Student: The target is a DUF2218 domain-containing protein from Actinomycetes.

Target sequence: MTTAEGLVTTGRADRYLDQFAKHLAHQPGGIQARSDPDGSLLVDFGGATCRLRATADSLILYAEAAAPEELGGLQRRLTERLEQLGRRDGLAVRWSPDFIAAAPSEAGDHRGHGHHR

Starting minibinder: SRREYRRDLREGRRLARGVERLERRDPGSITEGERQLIRMFKRAFRHYAARPPTAEHQAFFQEFMRVVRALLRRKARARAAQ

Folding the sequences together gives this model.
């Protein structure tokens, strides 16, 4: 399981969330979308999902996929659709870098410098 | 740059303290979306503080700081208006 977090800075987050939900309802393009009672939008990409929420100054995105390739595909397609929708306002999606998602496991380094007597 | 990274750490700490004050003093004012934003910010700051960032990570964290700063300003204005 791999995840990514995205941020869009906008004072029109509620409007964009509603418009994006309507856009996907009319042109799904193989994407399933569901508005939930808490006001969030869940987007399902067949092997990856993303939940979008609005605050007063942002859209926040939480994406999940079983594999990095599927996550990358979702990120690219969502970014394209959102930035196209918000082109007039210059919307830009910033995604978390890979190193936020996971820290590498530290391999034990063994001593190999013993003196034999 | 190192100077920019140290400046970001100071600001990140200031914002984290402000968020903690908000959570302590007025938790009922925090919406679900704002709560998630705060969780994401704290995670991003933890990673940012743990090691020097790439340019991508720096840009991401700086954007978070702008949004969290705006959140705290809105809450302060709302309290002052009461």
């Amino acid at each position: 399981m791999t995840t990514a977090e995205g941020l869009v800075t906008t004072g029109r987050a509620d409007r964009y969330l509603d418009q994006f939900a309507k856009h996907l309802a009319h042109q799904p393009g193989g994407i399933q979308a569901r508005s939930d009672p808490d006001g969030s939008l869940l987007v399902d990409f067949g092997g990856a999902t993303c939940r979008l929420r609005a605050t007063a100054d942002s859209l926040i995105l939480y994406a999940e996929a079983a594999a990095p390739e599927e996550l990358g595909g979702l990120q690219r397609r969502l970014t394209e659709r959102l930035e196209q929708l918000g082109r007039r306002d210059g919307l830009a999606v910033r995604w978390s870098p890979d190193f936020i998602a996971a820290a590498p496991s530290e391999a034990g380094d063994h001593r190999g410098h013993g003196h034999h007597r | 740059s190192r100077r920019e990274y140290r400046r970001d750490l100071r600001e990140g700490r200031r914002l984290a303290r402000g968020v903690e004050r908000l959570e302590r003093r007025d938790p009922g004012s925090i919406t679900e979306g704002e709560r998630q934003l705060i969780r994401m910010f704290k995670r991003a700051f933890r990673h940012y503080a743990a090691r020097p960032p790439t340019a991508e990570h720096q840009a991401f964290f700086q954007e978070f700081m702008r949004v969290v700063r705006a959140l705290l300003r809105r809450k302060a204005r709302a309290r002052a208006a009461q």

None of these binders has been made or assayed; their structures and binding effects are predictions.

The first design is H57Q. Binder H57, on helix 3, rests against target P97 and F99. Does the substitution raise predicted binding?

Tutor: It doesn't; predicted binding is about flat. Glutamine reaches the same loop residues, so the histidine ring seems dispensable. The starting sequence remains our template, the best design so far.

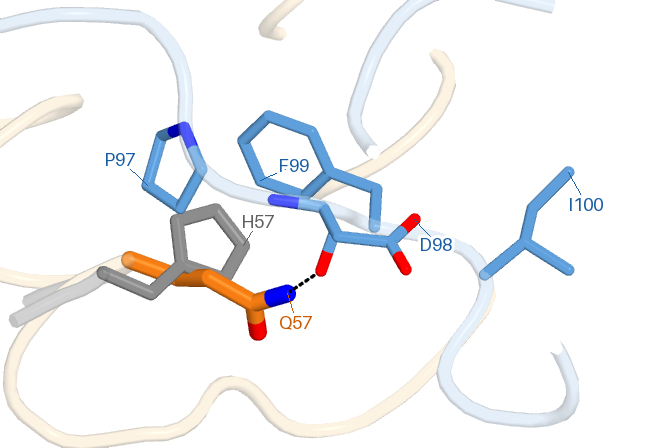
H57Q beside target P97, D98, F99 and I100, with the old side chain gray, the new one orange and target residues blue. Dashes in these pictures mark polar contacts in a single prediction; the text goes by what most predictions agree on, which may be fewer bonds.

Student: Next come R43N and T54L. Binder R43, on helix 2, forms a salt bridge with target E5, while binder T54 sits in a loop without lasting target contact. Does the modelled binder become less sticky?

Tutor: Yes, less sticky in the prediction. N43 only grazes target E5, L54 gains nothing, and binder L37 loses target T55. Losing the charge pair is a plausible cause, though the substitutions aren't separated.

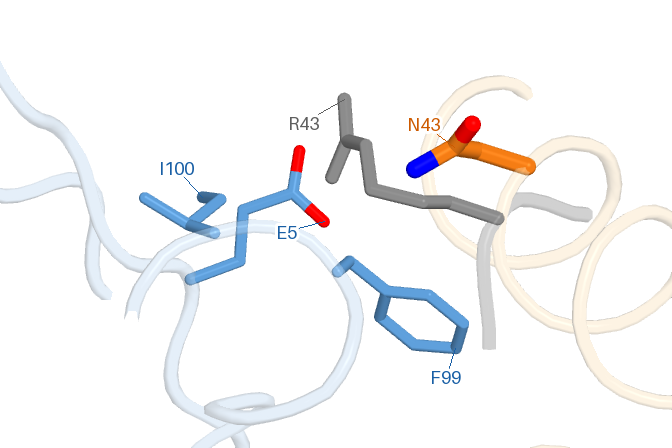
R43N with target E5, F99 and I100.

Student: Binder H47, on helix 2, just brushes target F99, and binder F61, on helix 3, has no regular target partner. If H47G and F61M were the only differences from the template, would predicted binding remain the same?

Tutor: No, it is predicted to increase, and both join the template. G47 lies at the edge of contact with target D98, and M61 still has no stable partner. The contacts don't explain the gain.

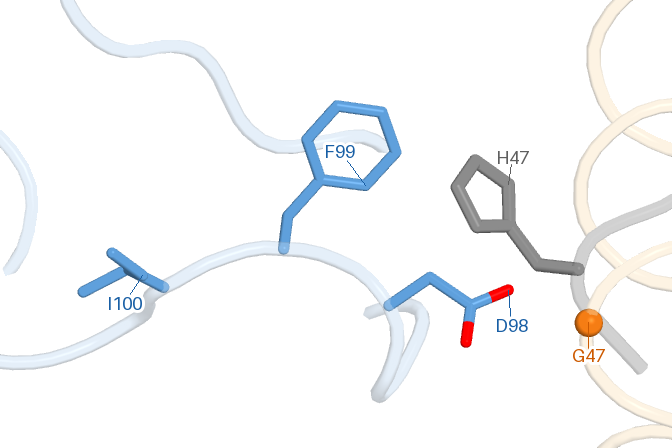
H47G near target D98, F99 and I100.

Student: On helix 3, binder F60 lies across target R94, W95, S96 and P97. Binder E63 hydrogen-bonds to target T9 and pairs with the charge of R94. Are F60K and E63S tolerated without loss of predicted affinity?

Tutor: No, predicted affinity falls sharply. No reliable bound arrangement emerges, so there are no new contacts to describe. Lysine would replace a broad aromatic surface with a positive charge near target R94, just as serine removes a negative one. Either or both could be responsible.

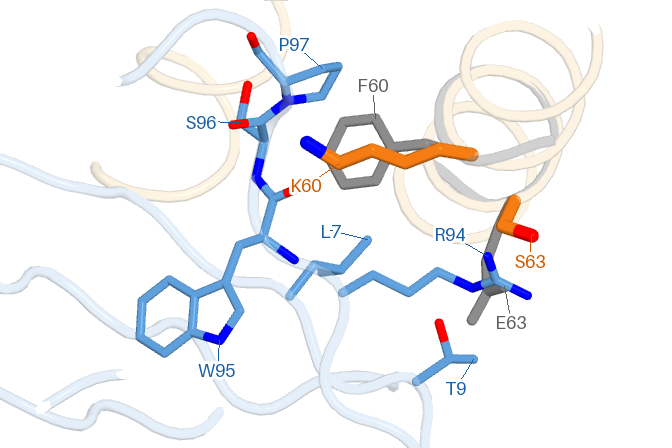
F60K and E63S laid onto the template's pose, with target L7, T9 and R94 to P97.

Student: Now L37Y with F60Q. Binder L37, on helix 2, nestles against target T55 and I60, and binder F60 covers target R94 to P97. Say whether this pair raises computed binding.

Tutor: It doesn't; computed binding is much lower, and the binder cannot be placed with confidence. Tyrosine may crowd the leucine's site, and glutamine may cover the target loop poorly, but their shares are unknown.

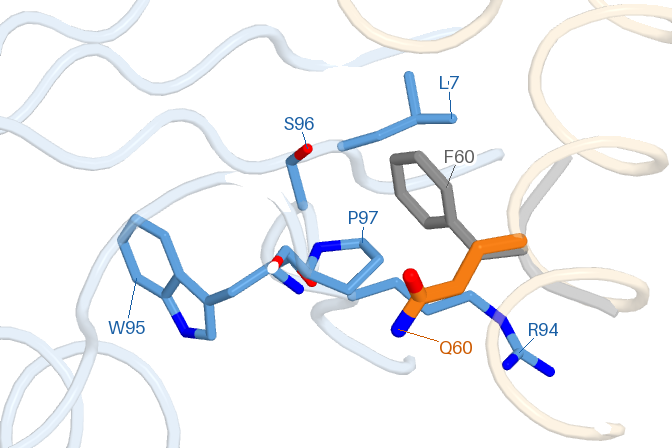
F60Q superimposed on the template's pose, beside target L7 and R94 to P97.

Student: Binder H57 touches target P97, while binder R66, also on helix 3, makes no consistent contact. With H57W and R66Y, is the binder predicted to be less sticky?

Tutor: No, it is predicted to be about equally sticky, so the template stays. W57 meets target P97 and D98, and Y66 reaches target T9. Binder V67 and A70 also pick up target S58 and D57, respectively. Added contact need not mean a better design.

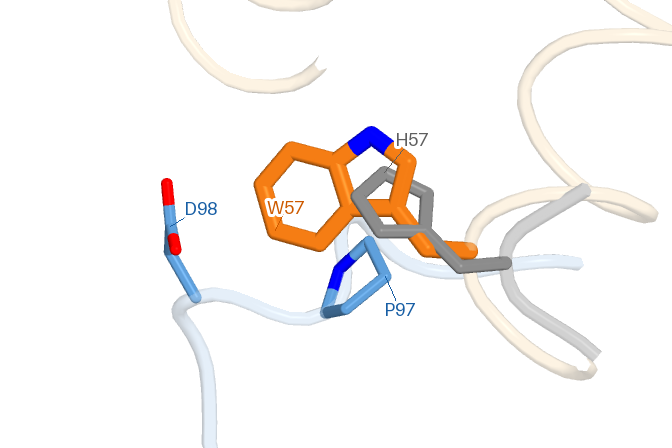
H57W next to target P97 and D98.

Student: Binder F60 spans target R94 to P97. Farther along helix 3, R74 leans on target A56 and forms a salt bridge with target D57. With only F60L and R74M changed, would expected binding stay the same?

Tutor: No, it is expected to decrease. L60 touches target R94 and F99 but gives up W95 to P97. M74 keeps target A56 without the salt bridge, and binder V67 gains target S58. Both lost coverage and lost charge could contribute.

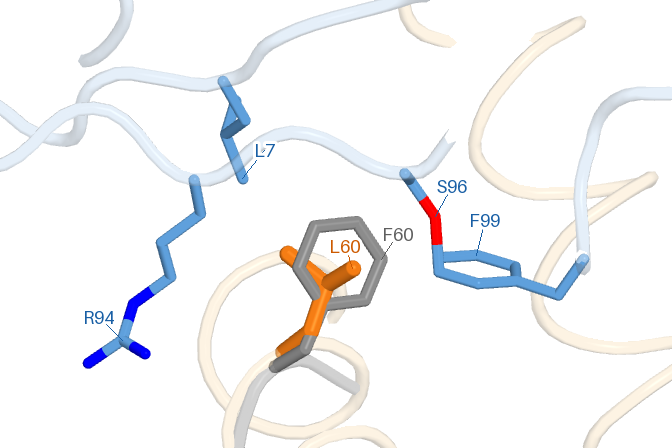
F60L with target L7, R94, S96 and F99, the old binder laid onto the new pose.

Student: Binder E34, on helix 2, sits against target T55, and binder F60 against target R94 to P97. Are E34D and F60S tolerated without loss of modelled affinity?

Tutor: No, modelled affinity is lost. The shorter D34 scarcely reaches target T55, and S60 offers just a hydrogen bond to target R94. That bond probably cannot replace the ring's packing, although E34D may share the cost.

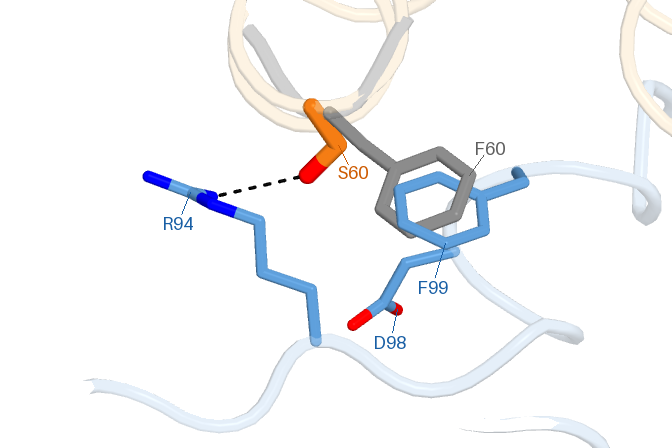
F60S with target R94, D98 and F99, the old binder overlaid on the new pose.

Student: Binder Q36, on helix 2, hydrogen-bonds to target R53 and lies against both it and I60. Say whether Q36W raises predicted binding.

Tutor: It doesn't; it lowers predicted binding, even though tryptophan spreads over target R51, R53, I60 and Y62. The hydrogen bond disappears, suggesting that this partly charged sheet surface suits a polar partner better than a large ring.

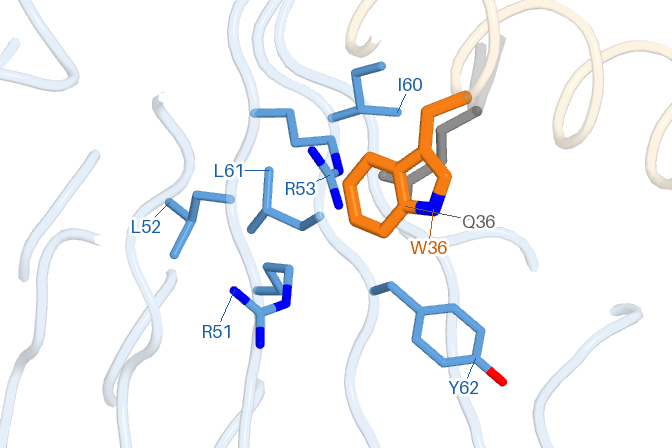
Q36W among target R51, R53, I60 and Y62.

Student: Binder V67, within helix 3, contacts target T9. Does V67P make the binder less sticky in the prediction?

Tutor: Yes, it is predicted to be less sticky. P67 touches target L7 and S58 instead, and binder E32 gains target R53, but binder E63 loses its salt bridge to target R94. Proline lacks the backbone hydrogen-bond donor a helix uses, so it may distort this stretch.

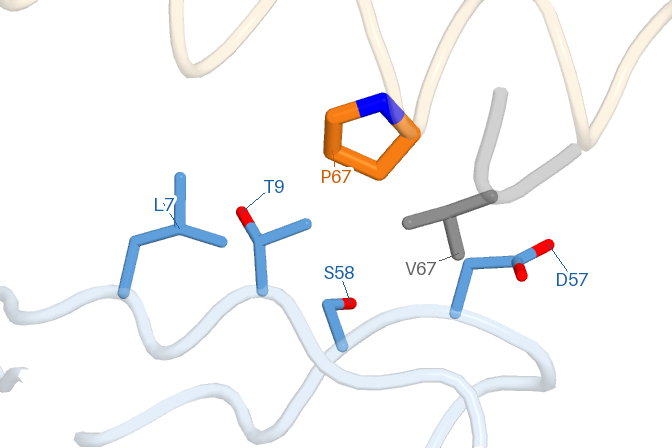
V67P alongside target L7, T9, D57 and S58.

Student: Binder R74 rests on target A56 and pairs with target D57. If R74Y were the only difference from the template, would computed binding remain the same?

Tutor: No, computed binding would decrease. Tyrosine finds no lasting contact, and the binder shifts. Its E32, Q36 and R43 gain contacts with target R53, the L61 backbone and I100, respectively. However, its H57 and F60 leave target P97, and F60 also leaves S96. The salt bridge likely helps hold helix 3 in place.

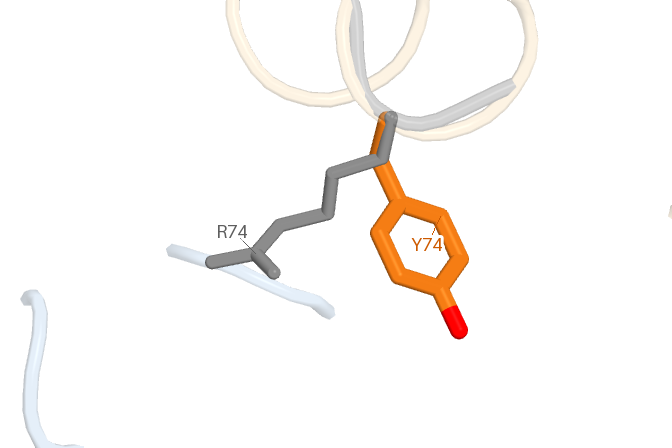
R74Y, with the old binder laid onto the new pose and no target residue near enough to draw.

Student: Binder M40, on helix 2, reaches target E5 and I60. Is M40V tolerated without loss of predicted affinity?

Tutor: No, predicted affinity drops. Valine keeps target E5 but misses I60. It is probably too short to span these strands, and its branched shape is generally less comfortable in a helix.

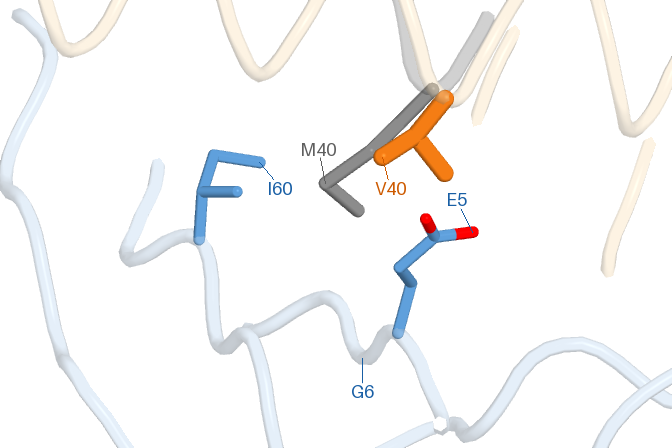
M40V facing target E5, G6 and I60.

Student: Binder H57 touches target P97, and binder E63 has its hydrogen bond to target T9 and salt bridge to R94. Do H57Y and E63D raise modelled binding?

Tutor: They don't; modelled binding falls. Y57 keeps target P97, and D63 keeps the salt bridge but loses target T9. Binder V67, A70 and R74 add packing around target D57 and S58. Aspartate may be too short to serve both partners, though the tyrosine could also matter.

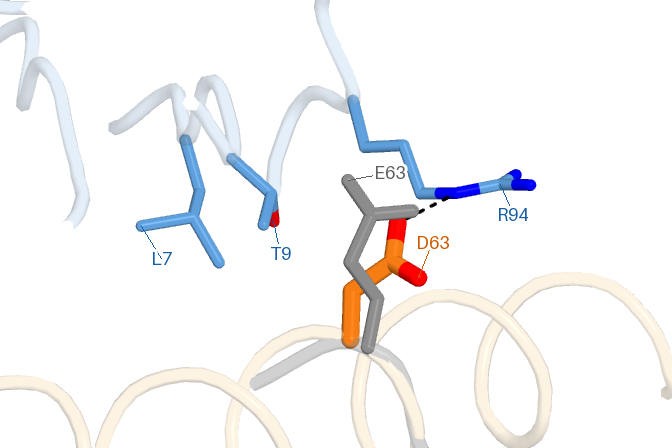
E63D with target L7, T9 and R94, the old binder superimposed on the new pose.

Student: Binder G47 hardly reaches target D98, while binder H57 sits on target P97. With G47K and H57Y, is the binder expected to become less sticky?

Tutor: Yes, less sticky by prediction. Binder K47, R51 and Y57 all gain target F99, and binder E63 and V67 gain target L7, but E63 loses its salt bridge. These contacts give no clear explanation. H57Y appears in the previous design too, but never alone.

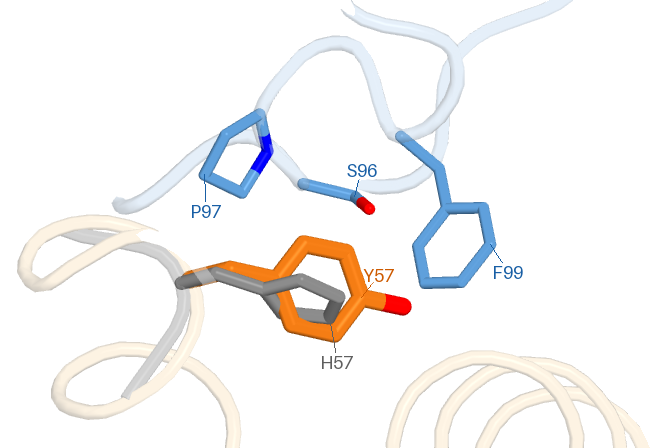
H57Y with target S96, P97 and F99, the old binder placed on the new pose.

Student: Binder F64, on helix 3, presses against target L7. With F64W as the sole change, would predicted binding hold steady?

Tutor: No, it is predicted to decrease. W64 still touches target L7, now joined by binder V67, but binder Q36 loses target I60 and binder E63 loses its salt bridge. The larger ring may wedge the surfaces apart.

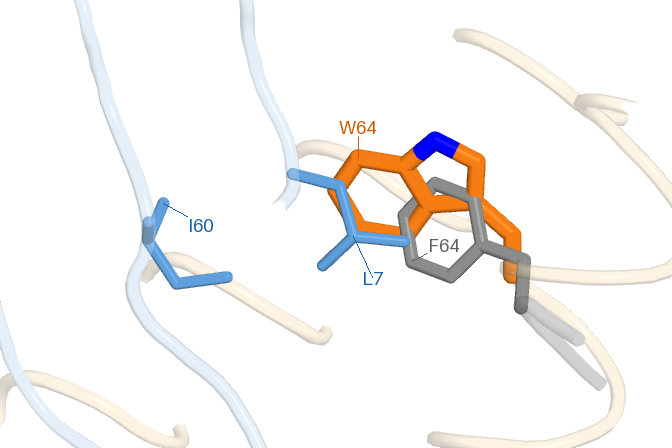
F64W beside target L7 and I60.

Student: At that same contact with target L7, is F64L tolerated without loss of computed affinity?

Tutor: Yes, and computed affinity even improves, so F64L enters the template. Leucine keeps target L7, binder V67 gains it, and binder E32 meets target R53. Leucine ranks above phenylalanine and tryptophan below, suggesting a site with limited room. Binder E63 loses its salt bridge here too, so that loss alone is unlikely to explain the tryptophan result.

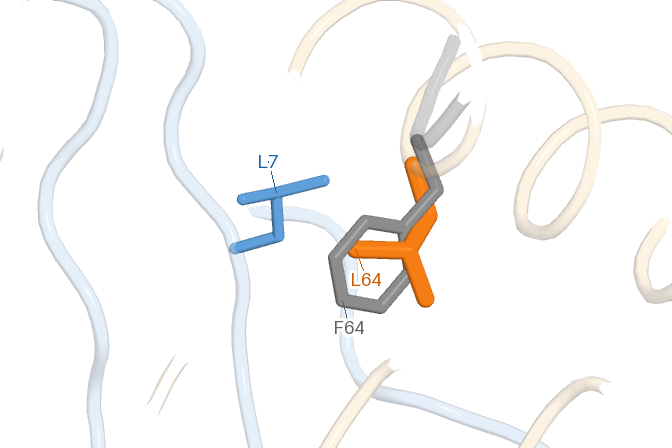
F64L beside target L7.

Student: Binder E32, early in helix 2, now touches target R53, and binder H57 touches target P97. Say whether E32P with H57Q raises predicted binding.

Tutor: It does raise predicted binding, and both are carried forward. P32 only skims target D38 and R53. Q57 lies against target P97 and F99 and hydrogen-bonds to the D98 backbone. Binder R43, Y48 and F60 gain target I100, F99 and L7, respectively. Proline is often comfortable near a helix's start, and the new hydrogen bond may help. Still, H57Q alone is neutral in the starting design, and neither substitution is isolated in this background.

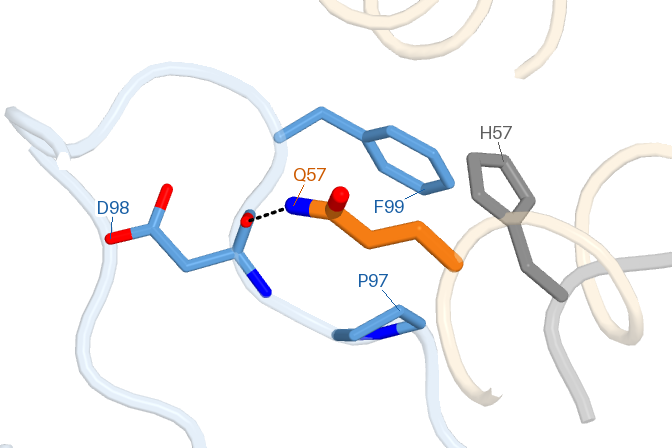
H57Q with target P97, D98 and F99.

Student: On helix 2, binder L37 fits against target T55 and I60, and binder Y48 against target F99. Do L37K and Y48E make the modelled binder less sticky?

Tutor: Yes, far less sticky in the prediction. K37 keeps those neighbors, hydrogen-bonds to target T55 and S58, and forms a salt bridge with D57, while E48 loses contact. The binder shifts: its M40 gains target I60, but its R43, L64 and V67 lose target I100, L7 and T9, respectively. The new polar bonds may not repay the cost of burying a charge and losing aromatic packing.

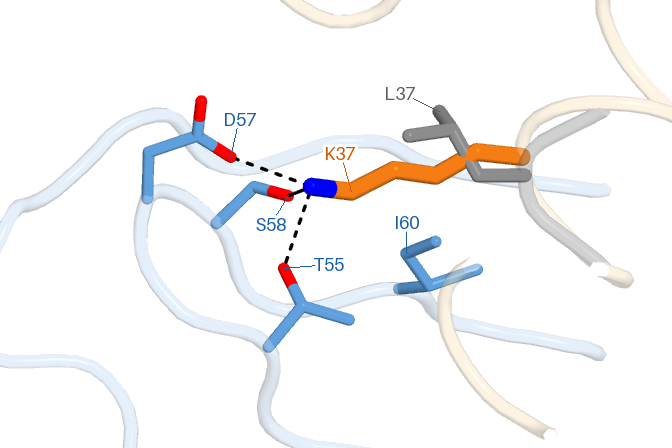
L37K with target T55, D57, S58 and I60, the old binder laid onto the new pose.

Student: Binder Q57 contacts target P97, F99 and the D98 backbone, and binder V67 contacts target L7 and T9. Are Q57W and V67L tolerated without loss of expected affinity?

Tutor: No, expected affinity is lost. W57 keeps the packing without the hydrogen bond, and L67 keeps target L7 but trades T9 for D57 and S58. Binder E63 gains target L7, yet binder Y48 and F60 lose target F99, and binder R43 loses target I100. Extra bulk at either site may loosen the fit along that loop.

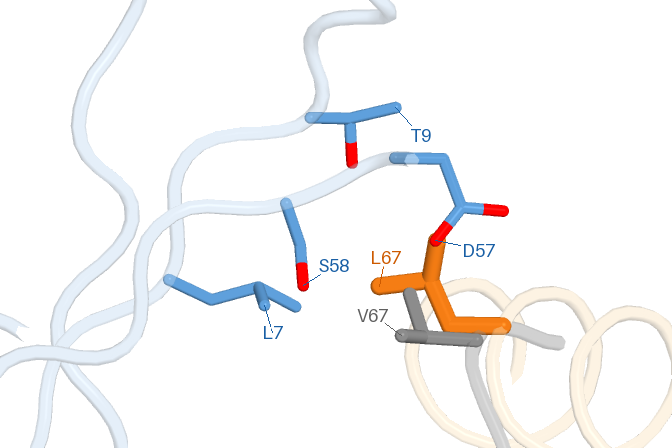
V67L among target L7, T9, D57 and S58.

Student: Which design is best overall?

Tutor: The template carrying E32P, H47G, H57Q, F61M and F64L. It is predicted to bind far better than the start, with a confidently modelled interface.

Its sequence: SRREYRRDLREGRRLARGVERLERRDPGSITPGERQLIRMFKRAFRGYAARPPTAEQQAFMQELMRVVRALLRRKARARAAQ

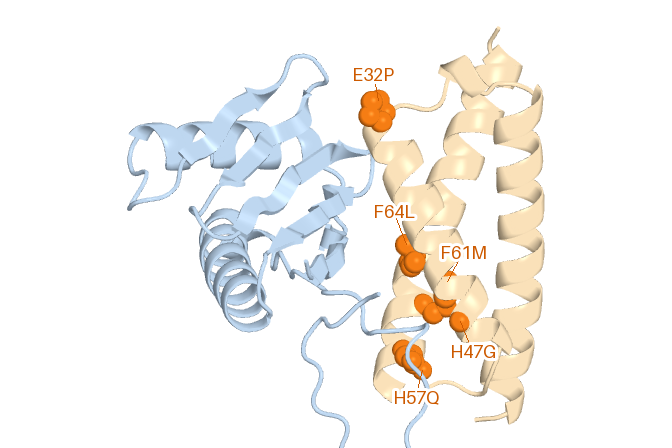
The whole final complex, with the target pale blue, the binder pale orange and side chains that differ from the start as orange spheres.

Student: What does this target want from a binder?

Tutor: The predictions favor a closely fitted hydrophobic center. Binder L37 sits on target T55 and I60, a long M40 reaches target E5, and compact L64 and V67 meet target L7. Aromatic binder F60 covers target R94 to P97; every design replacing it fares worse, though always with another substitution.

Around that center, they favor polar side chains with enough reach: binder Q36 for target R53, binder R43 for target E5, binder E63 for target T9, and binder R74 for target D57. Binder Y48 and Q57 engage the target loop around F99, while binder P32, G47 and M61 are supported only as parts of pairs.

They disfavor tryptophan at binder positions 36 and 64, valine at 40, proline at 67 and tyrosine at 74. With less certainty, they also argue against charge or extra bulk at 37 and against giving up the ring at 60.